# Minibinder replacements against a Campylobacterota aminotransferase domain

A helical tyrosine stands out on the target, an aminotransferase class I/classII large domain-containing protein from a Campylobacterota bacterium. Two helices of the 87-residue starting binder close around it.

Target sequence: MVRYEIFAKEKGIRYIESYTNFITFLLGSKNSTKISNALLKRGIIVRDLASYGMNAIRITIGDERQNDRFFEEAERLL

Starting binder: NPPSKEEKKLYKRLSRLLEELIVHHLDDPDAASDPRFKKKWKEARKVIKEILKVAKDKELVKVMKKKKNDPSLSAIAKIAKAVKKFL

The two are predicted to dock like this:
Amino acid sequence: MVRYEIFAKEKGIRYIESYTNFITFLLGSKNSTKISNALLKRGIIVRDLASYGMNAIRITIGDERQNDRFFEEAERLL
Amino acid sequence: NPPSKEEKKLYKRLSRLLEELIVHHLDDPDAASDPRFKKKWKEARKVIKEILKVAKDKELVKVMKKKKNDPSLSAIAKIAKAVKKFL
């Protein structure tokens, strides 16, 4: 959780904490569907919340290796 | 007609509350029974009441009136979509 919060703060991304192992990034001007699709092409699965009227992605917080892969790809896209 | 500065503040406040409620629903199948959800939904309903006093858009008013007592994910999402059109 802490790594995702630090990443979001450094990128100026607002987020909603979860009561479980999720975090939701509110992407502002960046299109959540385009970002979600770009991440999927890199093997990173997130939940696009556009169907709920939110320009946001929900990310499952994984183990250290899964998180490292997320940050490697997200650094370029976000 | 764009909303007044005061109306926009209300719309922003409501949108933020509803986003958190949507995420709560997605994370917990029993969200609507959680006291933390209930407290936030009660606050959202207070903001809806304030908006209904000043809002002029007929479609927004219809959605809010129809769904202001329905804490379900689908109802909250419909209100959130309607409000975002004014932000």

All structures and outcomes here are computed predictions, not laboratory measurements.

The tyrosine is target Tyr52. Binder Ile22 and Leu26 meet it from helix 1, and Leu73, Ala77 and Lys81 from helix 4. Helix 1 also crosses the target's strands, where binder Asp27 forms a salt bridge with target Arg58. Each variant is compared with the working design, initially the starting binder.

## Arginine 16 to aspartate

With arginine 16 to aspartate, the modelled complex seems about as tightly bound. This helix 1 replacement turns a like-charge pairing with target Arg14 into a salt bridge. However, binder Lys12 now lies near Arg14 and binder Asp27 loses its hydrogen bond to target Ser18, which may cancel the benefit. The working design is unchanged.

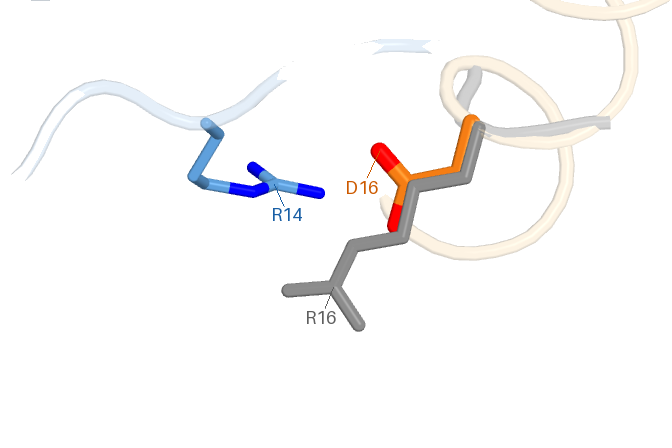
Arginine 16 to aspartate beside target Arg14, with the old side chain gray, the new one orange and target residues blue. Dashes in these pictures mark polar contacts in a single prediction; the text counts only contacts that most of the models share.

## Lysine 84 to arginine

For lysine 84 to arginine, predicted binding goes up. The helix 4 lysine only grazes target Gly53 and Met54, whereas arginine rests against target Asn55, plausibly helped by its longer reach and broad guanidinium group. Binder Arg36 also gains a hydrogen bond to target Tyr19. This variant becomes the working design.

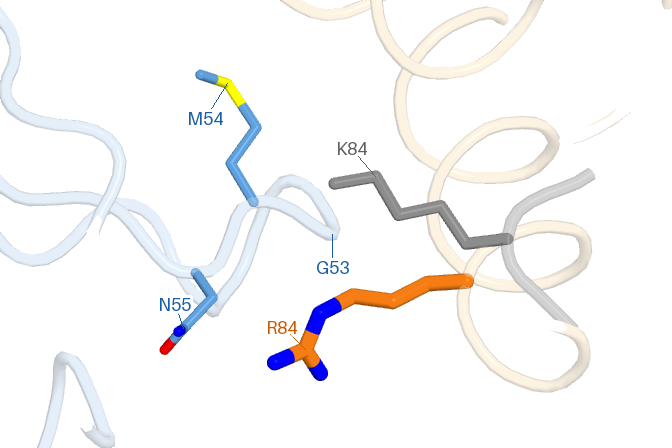
Lysine 84 to arginine with target Gly53, Met54 and Asn55.

## Alanine 77 to serine and alanine 80 to leucine

Changing alanine 77 to serine and alanine 80 to leucine raises predicted affinity. On helix 4, Ser77 stays against target Tyr52 and adds a hydrogen bond to its backbone. Leu80 covers target Gly53, which alanine scarcely reaches, and binder Arg84 now bonds to that glycine's backbone. Glycine leaves room for close approach, so either replacement could contribute. Both are carried forward.

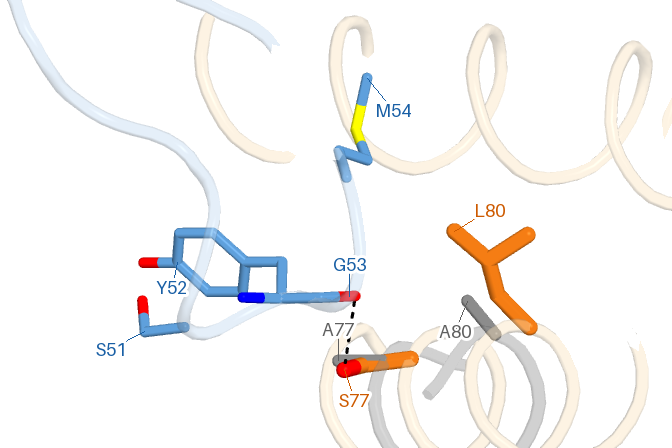
Alanine 77 to serine and alanine 80 to leucine with target Ser51 through Met54.

## Arginine 16 to methionine and glutamate 20 to aspartate

If the binder acquires arginine 16 to methionine and glutamate 20 to aspartate, the complex is expected to be about as stable as before. Methionine removes the like charge near target Arg14 but makes little contact, while the shorter aspartate largely withdraws from target Ile16. These effects may offset each other or both be minor. Neither is kept.

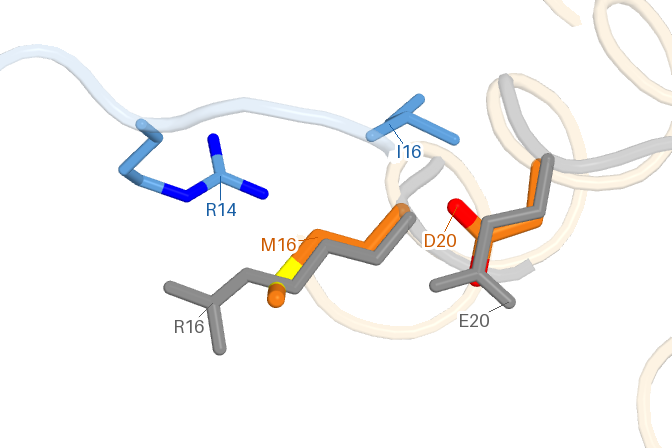
Arginine 16 to methionine and glutamate 20 to aspartate with target Arg14 and Ile16.

## Glutamate 20 to leucine and arginine 84 to histidine

The variant with glutamate 20 to leucine and arginine 84 to histidine is a weaker predicted binder. Leucine preserves the contact with target Ile16, but the shorter histidine loses the backbone hydrogen bond to target Gly53 and makes no lasting contact. Position 84 is therefore the likelier cause. The working design stands.

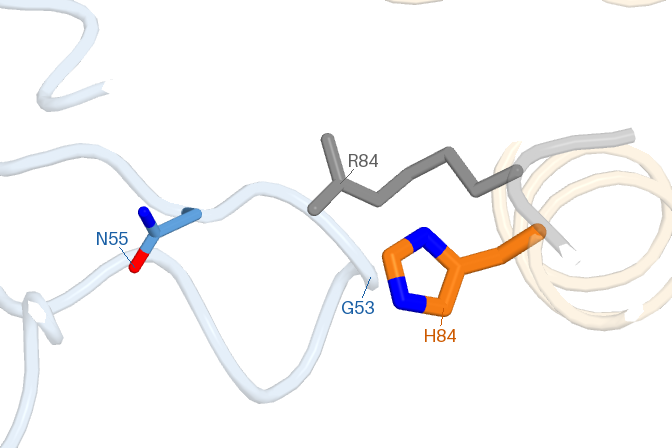
Arginine 84 to histidine with target Gly53 and Asn55.

## Glutamate 19 to proline, glutamate 20 to threonine and arginine 84 to proline

After glutamate 19 to proline, glutamate 20 to threonine and arginine 84 to proline, the binder is predicted to bind more loosely. Pro19 still meets target Met54, but Thr20 only brushes target Ile16 and Pro84 gives up the bond to target Gly53. Proline lacks a backbone amide hydrogen and may also disturb both helices. The variant is discarded.

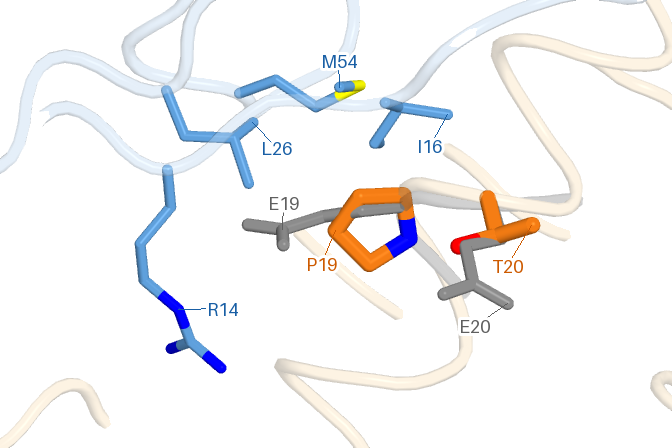
Glutamate 19 to proline and glutamate 20 to threonine with target Arg14, Ile16, Leu26 and Met54.

## Glutamate 19 to tryptophan, isoleucine 22 to valine and arginine 36 to lysine

With glutamate 19 to tryptophan, isoleucine 22 to valine and arginine 36 to lysine, the modelled complex seems more loosely bound. Trp19 adds target Leu26 to its Met54 contact, and Val22 keeps isoleucine's partners, but Lys36 on helix 2 nearly leaves target Tyr19. Binder Ser77 and Arg84 lose their bonds to the target backbone, suggesting that helix 4 shifts. None is retained.

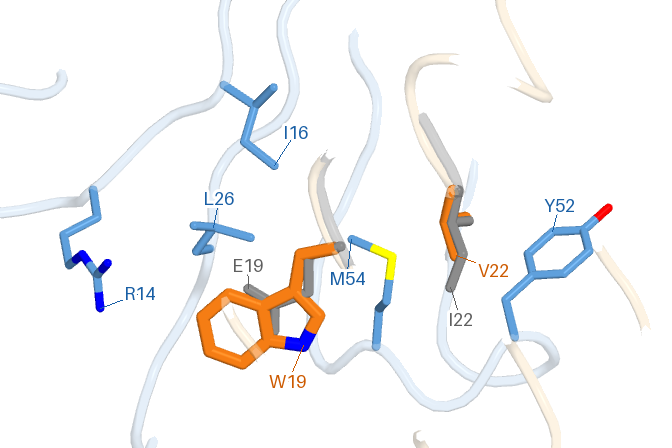
Glutamate 19 to tryptophan and isoleucine 22 to valine with target residues including Leu26, Tyr52 and Met54.

## Leucine 80 to phenylalanine and lysine 81 to glutamate

For leucine 80 to phenylalanine and lysine 81 to glutamate, predicted binding drops sharply. Phe80 extends from target Gly53 to Met54, but Glu81 loses lysine's hydrogen bond to the target Ser51 backbone and its contacts with Tyr52 and Gly53. Binder Ser77 also detaches from Tyr52. Glutamate cannot donate that bond, and the bulky ring may displace the helix. The working design stays.

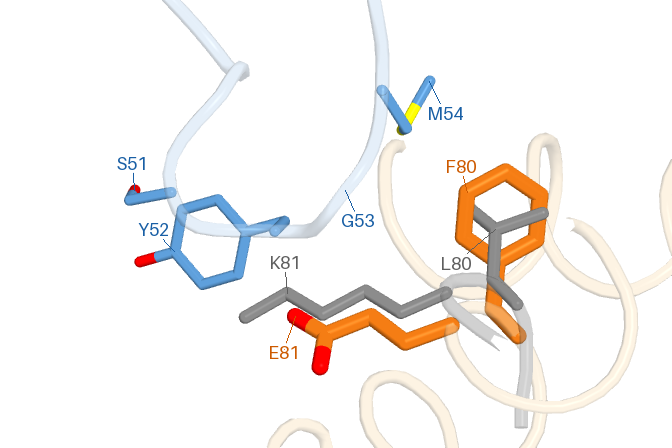
Leucine 80 to phenylalanine and lysine 81 to glutamate with target Ser51 through Met54.

## Arginine 16 to glutamine, valine 23 to tyrosine and leucine 26 to tryptophan

Changing arginine 16 to glutamine, valine 23 to tyrosine and leucine 26 to tryptophan greatly lowers predicted affinity. The binder can no longer be placed reliably, so its new contacts are unknown. In the working design, Val23 fits against target Ile16 and Thr24, and Leu26 against target Leu49, Tyr52 and Arg58. Large aromatic rings may overfill these spaces. The variant is dropped.

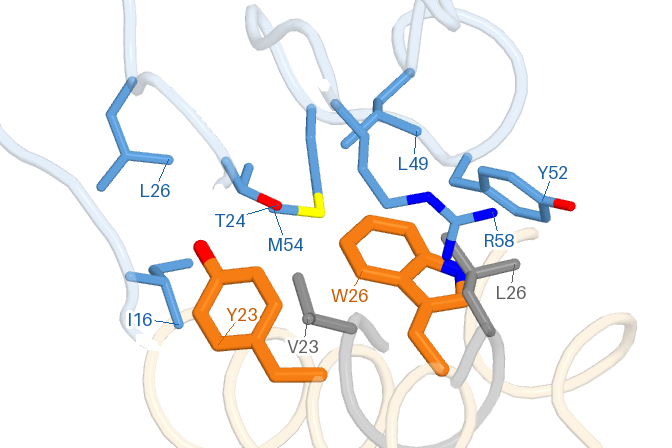
Valine 23 to tyrosine and leucine 26 to tryptophan with target residues including Ile16, Thr24, Leu49, Tyr52 and Arg58.

## Aspartate 27 to glycine, serine 77 to aspartate and lysine 81 to glutamine

If the binder acquires aspartate 27 to glycine, serine 77 to aspartate and lysine 81 to glutamine, the complex is expected to be far less stable. No dependable binding arrangement emerges. Glycine cannot keep aspartate's links to target Ser18 and Arg58, and the other replacements alter side chains that bond to the backbone of target Ser51 and Tyr52. Their effects cannot be separated, and none is kept.

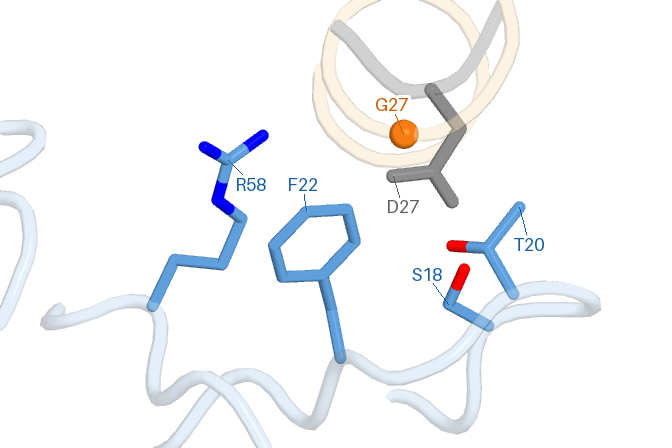
Aspartate 27 to glycine with target Ser18, Thr20, Phe22 and Arg58.

## Leucine 26 to lysine and lysine 81 to phenylalanine

The variant with leucine 26 to lysine and lysine 81 to phenylalanine is a weaker predicted binder. Lys26 hydrogen-bonds to target Tyr52 but abandons target Leu49 and Arg58 and brings positive charge near target Arg47. Phe81 lies along target Ser51 to Gly53 without lysine's hydrogen bond. Each residue seems a poorer chemical match, and the working design is unchanged.

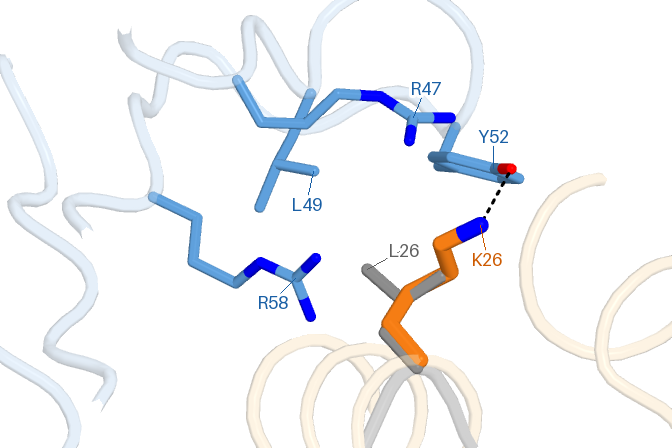
Leucine 26 to lysine with target Arg47, Leu49, Tyr52 and Arg58.

## Aspartate 34 to asparagine and leucine 80 to isoleucine

After aspartate 34 to asparagine and leucine 80 to isoleucine, the binder is predicted to bind more tightly. Loop position 34 has no persistent target contact in either form, and isoleucine covers target Gly53 as leucine does. These contacts do not explain the gain. Both replacements enter the working design.

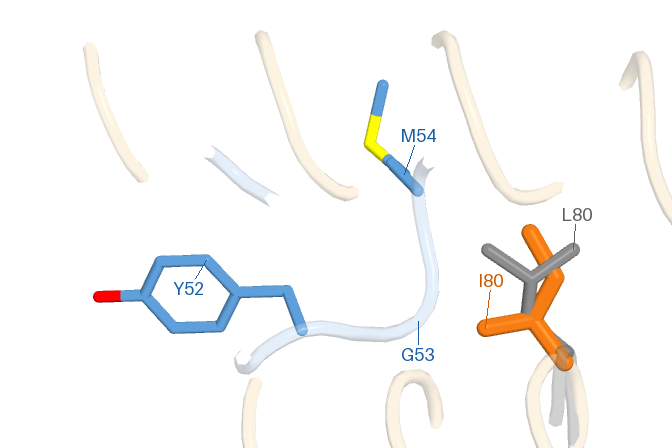
Leucine 80 to isoleucine with target Tyr52, Gly53 and Met54.

## Arginine 16 to aspartate in the updated design

With arginine 16 to aspartate, the modelled complex again seems about as tightly bound. Asp16 forms a salt bridge with target Arg14, but binder Glu19 loses the one it makes there in the current working design, and binder Lys12 approaches. One ion pair apparently substitutes for another. The replacement is not adopted.

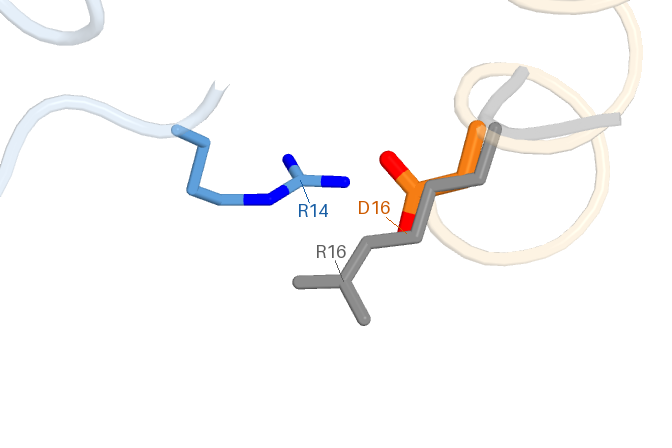
Arginine 16 to aspartate beside target Arg14.

## Arginine 16 to phenylalanine, glutamate 19 to histidine and arginine 36 to glutamate

For arginine 16 to phenylalanine, glutamate 19 to histidine and arginine 36 to glutamate, predicted binding falls steeply. Phe16 spreads over target Arg14, Ile16 and Leu26, but His19 lacks the Arg14 salt bridge and Glu36 loses the hydrogen bond to target Tyr19. Binder Leu26 and Asp27 also lose bonds to target Arg58 and Ser18, respectively. Added packing apparently cannot compensate, and the variant is set aside.

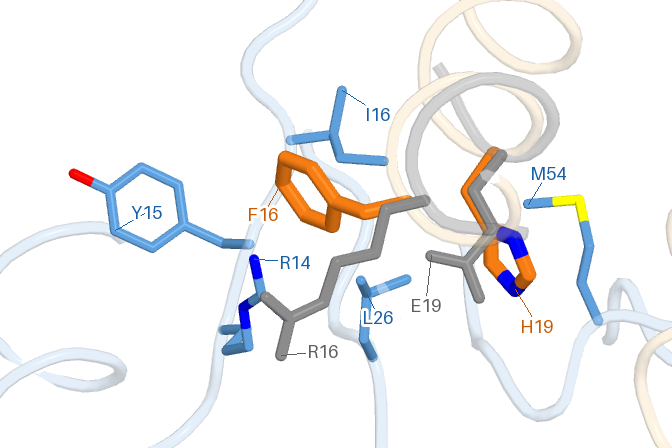
Arginine 16 to phenylalanine and glutamate 19 to histidine with target Arg14 through Ile16, Leu26 and Met54.

## Valine 23 to threonine

Changing valine 23 to threonine lowers predicted affinity. Threonine keeps the contact with target Ile16 but loses target Thr24. The two side chains are similar in size, so the likely cost is a hydroxyl replacing a methyl group against a largely nonpolar surface. Valine stays.

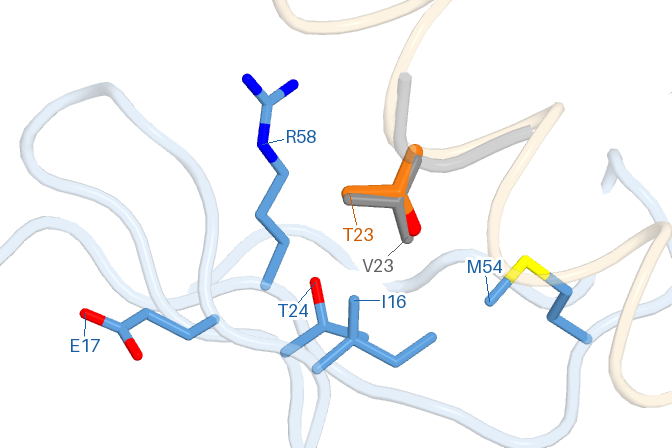
Valine 23 to threonine with target residues including Ile16 and Thr24.

## Arginine 36 to tyrosine and leucine 73 to glycine

If the binder acquires arginine 36 to tyrosine and leucine 73 to glycine, the complex is expected to be much less stable. Tyr36 loses arginine's hydrogen bond and packing with target Tyr19, and Gly73 has no side chain to cover target Tyr52. Losing support at both tyrosines probably explains the drop. Neither is kept.

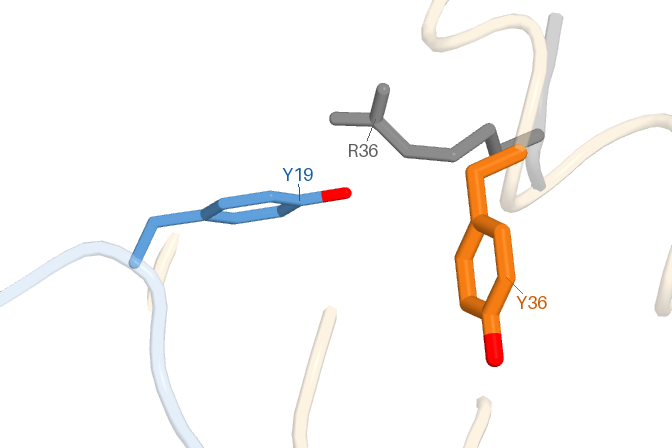
Arginine 36 to tyrosine with target Tyr19.

## Arginine 16 to aspartate, histidine 24 to arginine and lysine 49 to aspartate

The variant with arginine 16 to aspartate, histidine 24 to arginine and lysine 49 to aspartate is a stronger predicted binder. Asp16 pairs with target Arg14, and Arg24 reaches the backbone of target Glu17, where histidine makes no stable contact. Position 49 on helix 2 stays off the interface, and binder Leu26 loses its backbone bond to target Arg58. Because Asp16 alone changes little, the new Arg24 hydrogen bond is a plausible but untested explanation. All three are carried forward.

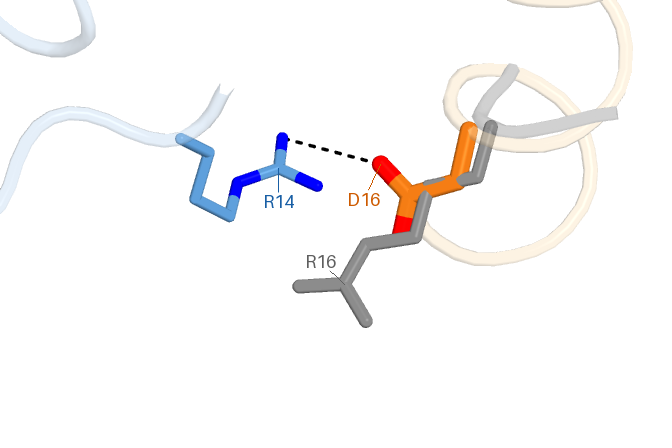
Arginine 16 to aspartate next to target Arg14.

## What the predictions favor

This last variant is the best overall, with a confidently modelled interface and far better predicted binding than the starting binder.

Final binder: NPPSKEEKKLYKRLSDLLEELIVRHLDDPDAASNPRFKKKWKEARKVIDEILKVAKDKELVKVMKKKKNDPSLSAISKIIKAVRKFL

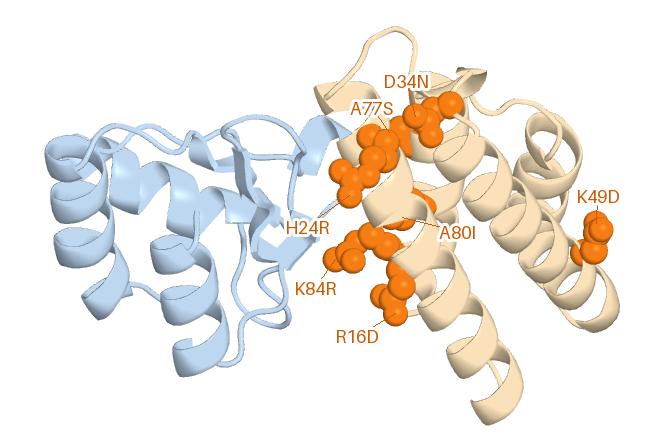
The whole final complex, with the target pale blue, the binder pale orange and side chains that differ from the start as orange spheres.

The predictions favor enclosing target Tyr52 with aliphatic side chains at binder positions 22, 26 and 73, and placing nonpolar Val23 against target Ile16 and Thr24. Along the backbone of target Ser51 to Gly53, they favor hydrogen-bond donors, namely binder Ser77, Lys81 and Arg84, with Ile80 covering the glycine. The final design also keeps binder Asp27 paired with target Arg58 and Ser18, Arg36 with Tyr19, and Arg24 with the Glu17 backbone. Binder position 16 is more tolerant, and an acid there brings no clear predicted gain alone.

The predictions disfavor a polar residue at binder position 23. With less certainty, because the replacements come in combination, they also disfavor large aromatics at 23, 26 and 80, positive charge at 26, proline in the contacting helices, and losing the side chains at 27, 36, 73, 81 and 84.